# Exploring a minibinder against an acyl-CoA thioesterase

The target is an acyl-CoA thioesterase from Alphaproteobacteria.

Target sequence: MSRPGFRPRTAYRRWHPIVTRWNDNDAYGHVNNAVYYIWYDSAVNAVLIETGLLDIANGDTRTFAVASECRYAFPLAYPEPVAIGLSLQAIGRSSLTWQLGAFRDGVAEAAAEGSFVQVCVDRATQRPVAVPQGWRERLDAFLSELPAEPENAAWT

Starting binder sequence: SSFLEDYDEEVLEIIEEAIEEILEMVEEGGENAAVVVADNYDELVELEEEAAKGWEVDRSLLLNLPVESEDGEEIQKFILAMRRKEN

Structure prediction before any mutation:
């Protein structure tokens, strides 16, 4: 079986820890493929919330998850520690495209690699709107930070 | 419905490319490739567990389509592209 190469850990700008759960495993003892999407969704929205861009209760702009793709190299399983590496790959007119990798703690290679596409929507109409200028500026500065390992320091 | 018309062309292109990659894999794999579609997480889990006896998932695609069958309902699809396990 032939598979494209997966991006290394160094390709990712941010890291989101995952606490795996008993119910994440399927009957064969591996994390069900649908669970990866839940991880990706959590990881990308954590960035938006931490930066103050996504204000669930009061913001004028929300995001709608449109599409997510995942390719699988090897299975993960509870209770392994997992982390999601993520980078913002593109900011379109109304969209954000994230690249993600799922990694088992202590293993250099990605177990899975995916993408996650969100569209900005107006709170009142629920229809697509342009990515707000403040979002663009904040995400560029924030996601240009060095990888966590040497680097958490972009804001010091 | 008109909701799809509101999306940026680049979003639609991303979706189209993902679907095309799955279709190419299936065409190239012949009887050794398959696609299954589920409408929700519970159905997806059931389909994956049933398929695991002879298949492995190569890639998957989740789509949340803001279509209206009525009153702005969303349609969720999980698409799994699978390869027959090697012996």
């Amino acid at each position: 079986m032939s598979r494209p190469g997966f991006r290394p850990r160094t390709a990712y700008r941010r890291w989101h820890p995952i606490v795996t759960r008993w119910n994440d495993n399927d009957a064969y003892g591996h994390v069900n493929n649908a669970v990866y999407y839940i991880w990706y969704d959590s990881a990308v929205n954590a960035v938006l919330i931490e930066t103050g861009l996504l204000d669930i209760a009061n913001g004028d702009t929300r995001t709608f998850a449109v599409a997510s793709e995942c390719r699988y190299a090897f299975p993960l399983a509870y209770p392994e520690p997992v982390a999601i590496g993520l980078s913002l790959q593109a900011i379109g007119r109304s969209s954000l495209t994230w690249q993600l990798g799922a990694f088992r703690d202590g293993v250099a290679e990605a177990a899975a690699e995916g993408s996650f596409v969100q569209v900005c929507v107006d709170r009142a109409t629920q229809r697509p709107v342009a990515v707000p200028q403040g979002w663009r500026e904040r995400l560029d500065a924030f996601l240009s930070e060095l990888p966590a390992e040497p680097e958490n320091a972009a804001w010091t | 419905s008109s909701f799809l018309e509101d999306y940026d062309e680049e979003v639609l292109e991303i979706i189209e490319e993902a679907i095309e990659e799955i279709l190419e894999m299936v065409e190239e794999g012949g009887e050794n490739a398959a696609v299954v579609v589920a409408d929700n997480y519970d159905e997806l889990v059931e389909l994956e567990e049933e398929a695991a006896k002879g298949w492995e998932v190569d890639r998957s695609l989740l789509l949340n389509l803001p279509v209206e069958s009525e009153d702005g309902e969303e349609i969720q699809k999980f698409i799994l592209a699978m390869r027959r396990k090697e012996n």

Every structure and effect on binding described here is computed rather than measured.

## 1. E10P/E21L/Y41R/L44G

What does E10P/E21L/Y41R/L44G do to the binder's second and third helices? E10 contacts target G92, R93 and S95, E21 sits near the like-charged target E69, Y41 touches target A34 and I38, and L44 also meets A34.

Computed binding goes down sharply, so the starting design remains the parent sequence. G44 grazes target N32, and the other new residues make no steady contact. Lost packing and helix destabilization by proline and glycine are plausible causes, but cannot be separated.

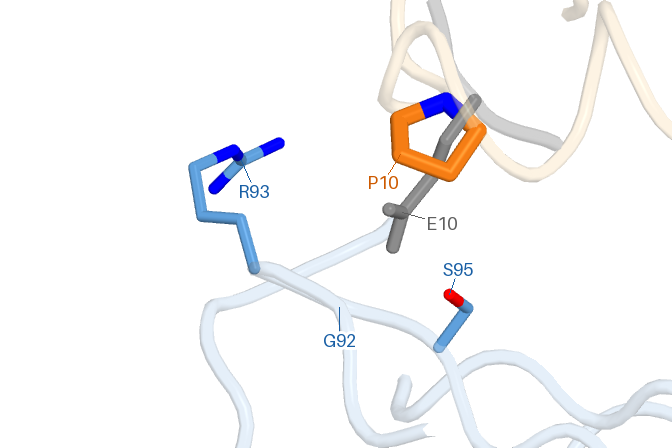
E10P beside target G92, R93 and S95, with the old side chain gray, the new one orange and target residues blue. Only one of the repeated predictions is pictured each time, with dashes for its possible hydrogen bonds; some don't hold up in repeat predictions, and the text doesn't count them.

## 2. F3I

How does F3I fare in the first helix, where F3 rests against target R127?

It is predicted to be neutral and is not kept. I3 has no steady contact, suggesting that the ring contributes little.

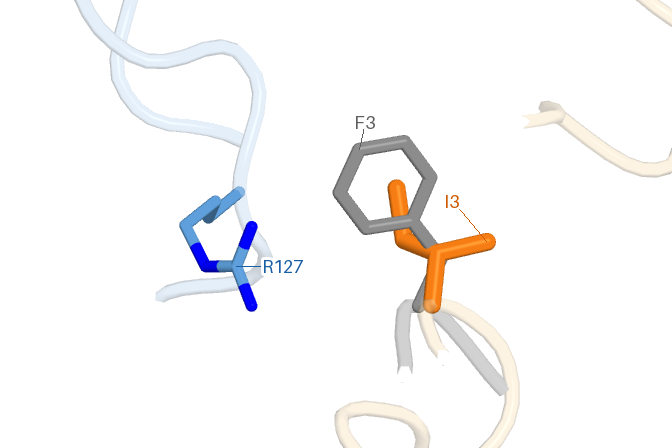
F3I near target R127.

## 3. A18M

In the binder's second helix, A18 has no steady target contact. What follows from A18M?

This replacement is expected to enhance affinity and joins the parent sequence. M18 lies against target A67 and E69, so its longer, flexible side chain probably fills space that alanine cannot reach.

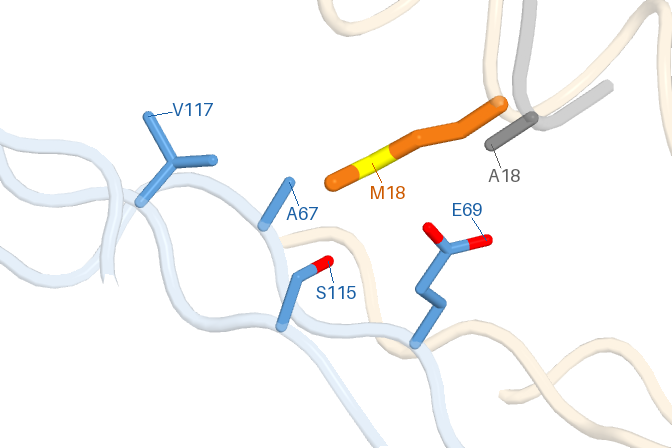
A18M with target A67, E69, S115 and V117.

## 4. Y7F/D8S/M18K/L61Y

What about Y7F/D8S/M18K/L61Y? In a binder loop, Y7 touches target V66 and P128, while D8 forms a salt bridge with target R93 and a hydrogen bond with S94. M18 meets target A67 and E69, and strand residue L61 contacts target Y37 and E69.

The variant comes out behind in the prediction and is dropped. K18 pairs with target E69 and bonds to S115, while Y61 preserves the old contacts. F7 loses target V66 and S8 loses target R93, which may outweigh the gains, though no replacement is isolated.

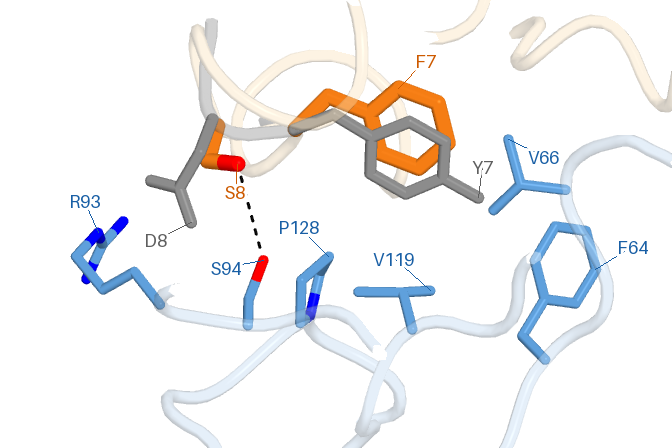
Y7F/D8S near target V66, R93, S94 and P128.

## 5. D8Y/V11I/E27K/R83K

Binder D8 engages target R93 and S94, V11 touches target V119, and binder E27 and R83 lack steady contacts. How does D8Y/V11I/E27K/R83K compare?

By the model it is less likely to bind, and the parent sequence stands. Y8 moves to target P128, I11 retains target V119, and neither lysine finds a partner. Losing the aspartate's polar contacts is a possible cause.

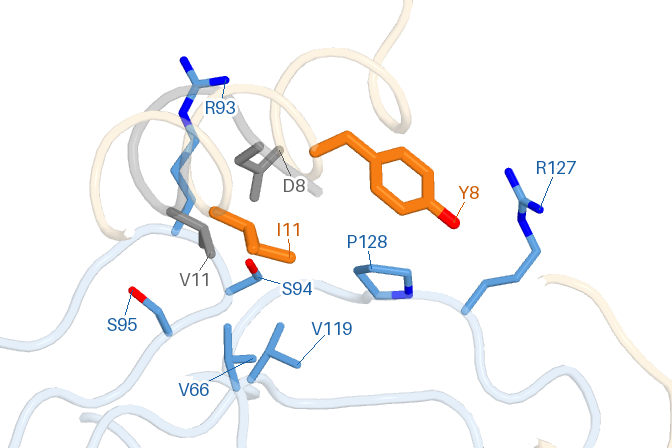
D8Y/V11I among target R93, S94, V119 and P128.

## 6. D8Y

What does D8Y do alone, at the loop position contacting target R93 and S94?

It is predicted to be deleterious and is discarded. Y8 again trades a salt bridge and hydrogen bond for contact with target P128. Binder D6 switches from target R127 to R93, apparently without compensating. A small acidic residue seems to suit this polar loop better than a bulky ring.

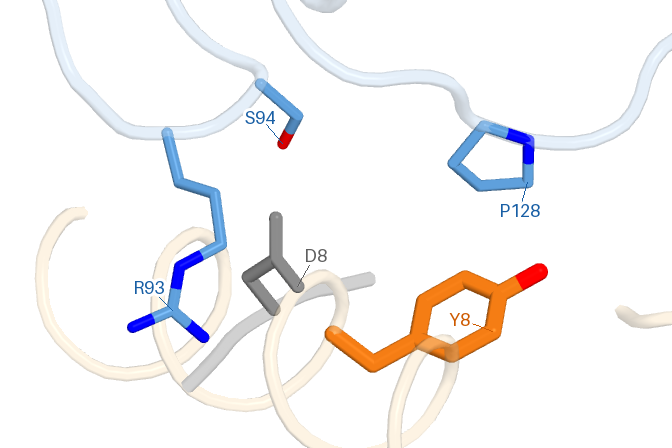
D8Y with target R93, S94 and P128.

## 7. Y7F/E48F/L61F/F78L

How does the design respond to Y7F/E48F/L61F/F78L? Y7 touches target V66 and P128, and helical E48 hydrogen-bonds to target N32 and N33. On the binder's strands, L61 contacts target Y37 and E69, and F78 leans on Y37.

Computed binding falls steeply, and the variant is set aside. The model cannot place it reliably on the target, so contacts cannot explain the loss.

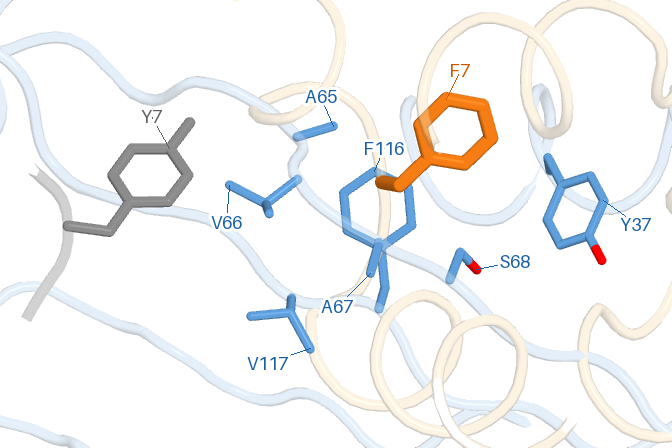
Y7F overlaid on the parent sequence's pose, with target A65, V66, A67 and V117.

## 8. M25L

Does M25L matter, at a second-helix position without steady target contact?

Predicted binding is about unchanged, and methionine stays. L25 also finds no steady partner, consistent with a conservative replacement outside the main interface.

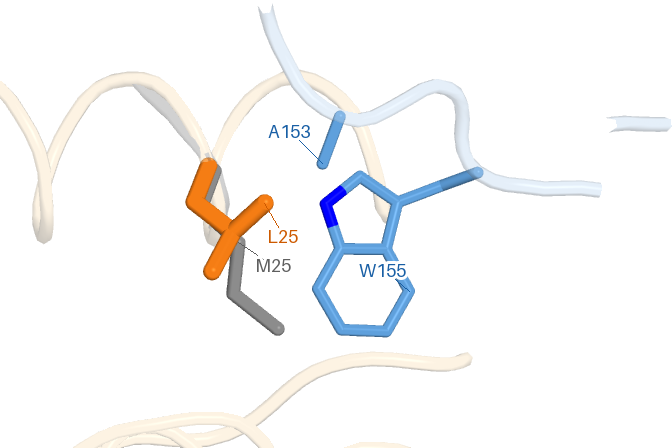
M25L with target A153 and W155.

## 9. E49K

In the third helix, E49 touches target Y28 and bonds to it through its backbone. What does the charge reversal E49K bring?

The variant comes out level in the prediction and is not adopted. K49 only brushes target A27 and Y28, suggesting that neither the charge nor the old contacts matter much.

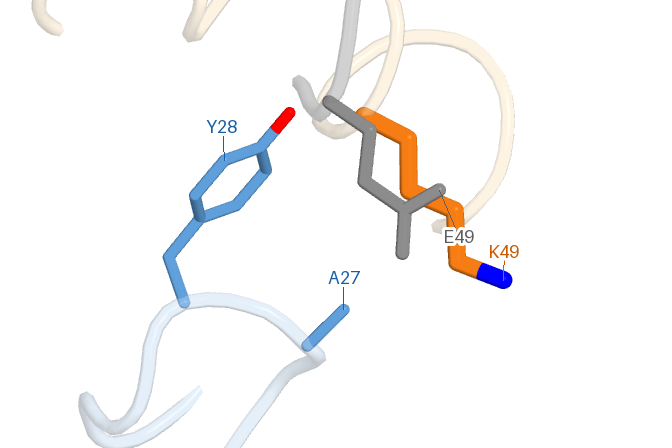
E49K beside target A27 and Y28.

## 10. M18N/E24L/Y41N/E48L

What happens with M18N/E24L/Y41N/E48L? Among these helical binder residues, M18 touches target A67 and E69, E24 has no steady partner, Y41 meets target A34, and E48 bonds to target N32 and N33.

The combination is expected to reduce affinity greatly and is rejected. No dependable binding arrangement emerges. Disturbing several contact patches at once may be responsible, but the cause is unresolved.

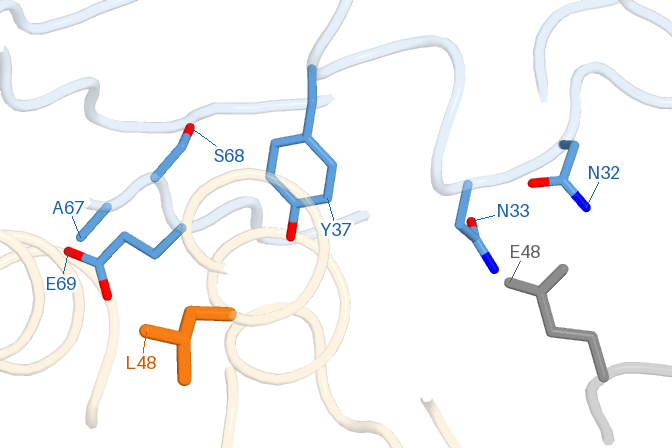
E48L overlaid on the parent sequence's pose, with target N32, N33 and Y37.

## 11. D58I

Binder loop residue D58 shares a backbone hydrogen bond with target Y72. How does D58I affect the design?

Computed binding holds steady, and the parent sequence is retained. I58 makes the same bond, which probably explains why the side chain matters little.

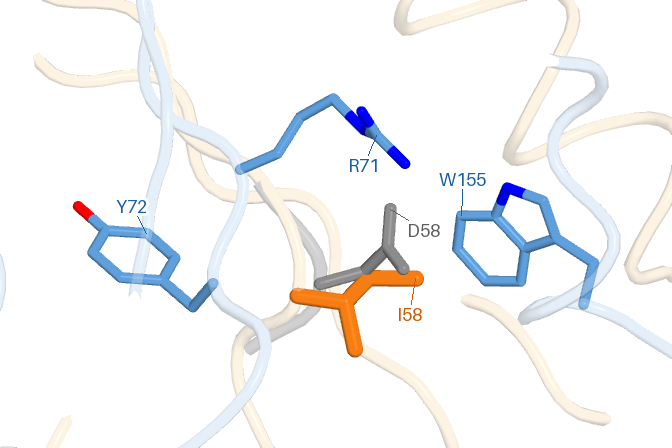
D58I near target R71, Y72 and W155.

## 12. F3R

What does F3R do, given that F3 has no steady target contact in the current parent sequence?

The prediction is neutral, and F3 remains. Binder R3 bonds to the backbone of target Q126 but also lies against the positively charged target R127, so attraction and repulsion may cancel.

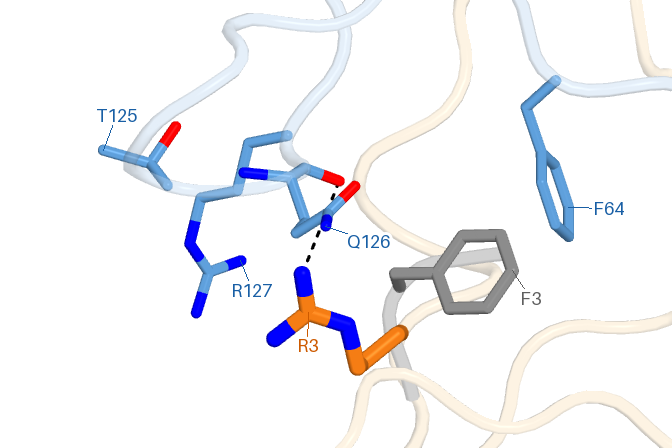
F3R beside target Q126 and R127.

## 13. Y7W

Binder Y7 rests on target V66 and P128. What comes of enlarging its ring with Y7W?

The variant is about as likely to bind, by the model, and is not carried forward. W7 keeps both contacts and adds target F64. This nonpolar patch seems to accommodate a larger ring without rewarding it.

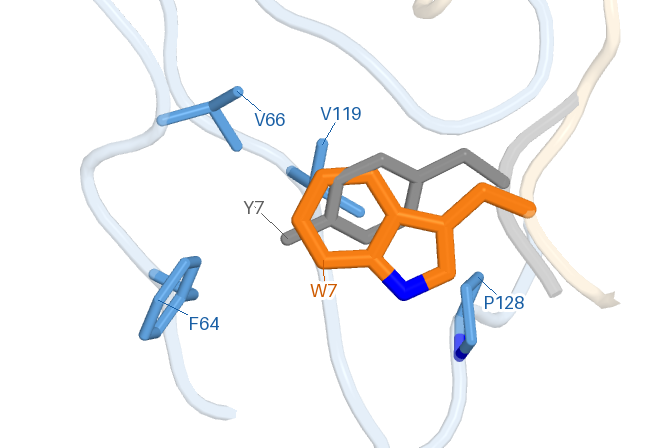
Y7W among target F64, V66, V119 and P128.

## 14. S60F

On the binder's second strand, S60 hydrogen-bonds to target Y37 and Y72 and pairs with the backbone of C70. How does S60F fare?

Computed binding hardly moves, so serine stays. F60 keeps the backbone pairing and packs against target A34 and Y72, perhaps offsetting its lost bonds to the tyrosines.

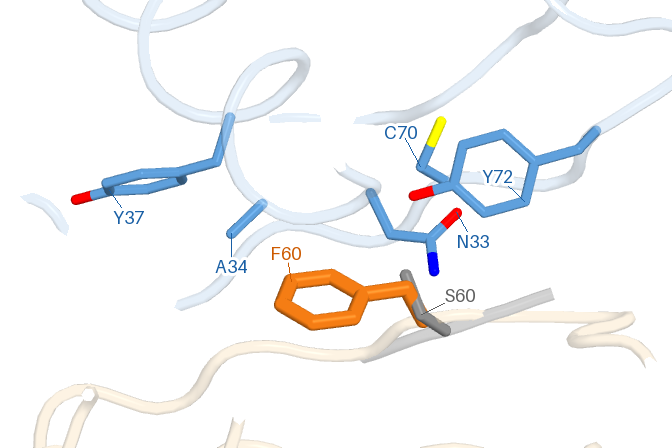
S60F with target A34, Y37, C70 and Y72.

## 15. V11I

What does V11I do alone, where the binder's second helix touches target V119?

It comes out ahead in the prediction and enters the parent sequence. I11 still meets target V119, while nearby binder I14 gains target V117 and binder E10 gains a bond to target S94. Some contacts elsewhere disappear, but the extra carbon may seat the helix more snugly. In variant 5, D8Y probably masks this benefit.

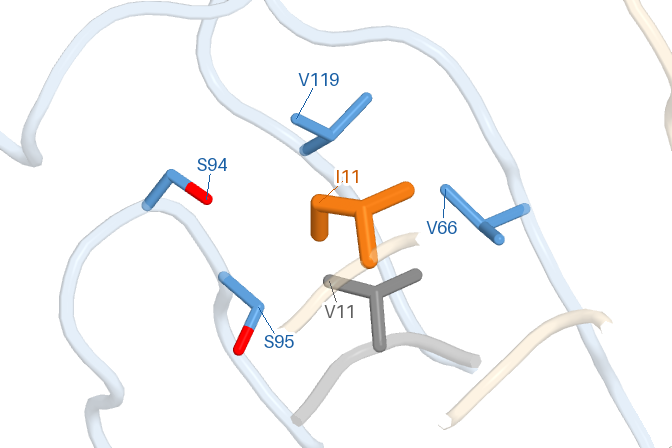
V11I among target V66, S94, S95 and V119.

## 16. E10N/E48Y/S60T/E74Q

What results from E10N/E48Y/S60T/E74Q? E10 contacts target G92 through S95, and E48 meets target N32, N33 and A34. S60 bonds to target Y37, C70 and Y72, while E74, on the binder's third strand, grazes target Q126.

Computed binding goes up, and all four replacements are kept. N10 has no steady contact, Y48 lies against target N33 and A34 while bonding to N33, and T60 preserves serine's bonds. Q74 only skims target F64 and Q126. Tyrosine and threonine may help by combining bulk with hydrogen bonding, but no single replacement can be credited.

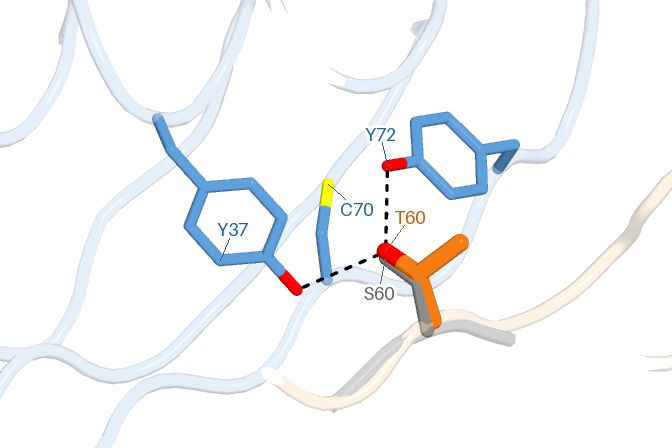
S60T beside target Y37, C70 and Y72.

## The resulting design

The best design carries E10N/V11I/A18M/E48Y/S60T/E74Q. It comes out far ahead of the start in the prediction, with a confidently modelled interface.

Final sequence: SSFLEDYDENILEIIEEMIEEILEMVEEGGENAAVVVADNYDELVELYEEAAKGWEVDRTLLLNLPVESEDGEQIQKFILAMRRKEN

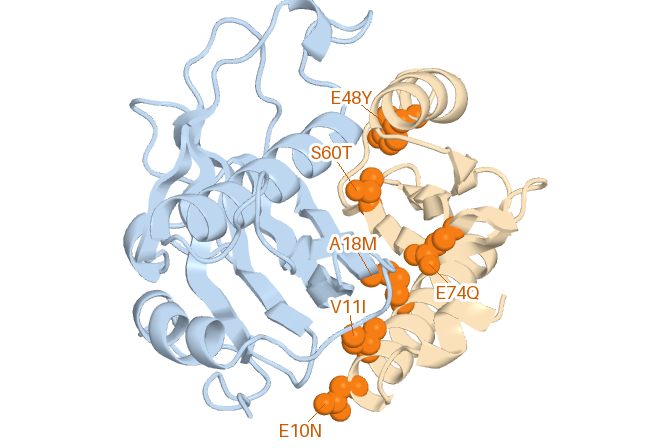
The final complex, with the target pale blue, the binder pale orange and side chains that differ from the start as orange spheres.

## What does this target want from a binder?

The predictions favor a strand-like edge whose backbone, at binder positions 58, 60, 62 and 64, pairs with target Y72, C70, S68 and V66. Beside it, they favor fuller hydrophobic side chains on the second helix: isoleucine at 11 against target V119 and methionine at 18 against target A67, each supported by a single replacement.

Binder position 8 appears to suit aspartate, near target R93 and S94, and position 7 accepts tyrosine or tryptophan against target P128. The best design also places binder Y41 against target Y37, I38 and D41, Y48 against target N33 and A34, and T60 between target Y37 and Y72, although their individual contributions are uncertain.

The single replacements tried at binder positions 3, 25, 49 and 58 make little predicted difference. The predictions argue against tyrosine at 8 and, less specifically, against combinations that strip several interface contacts or put proline and glycine into the contacting helices.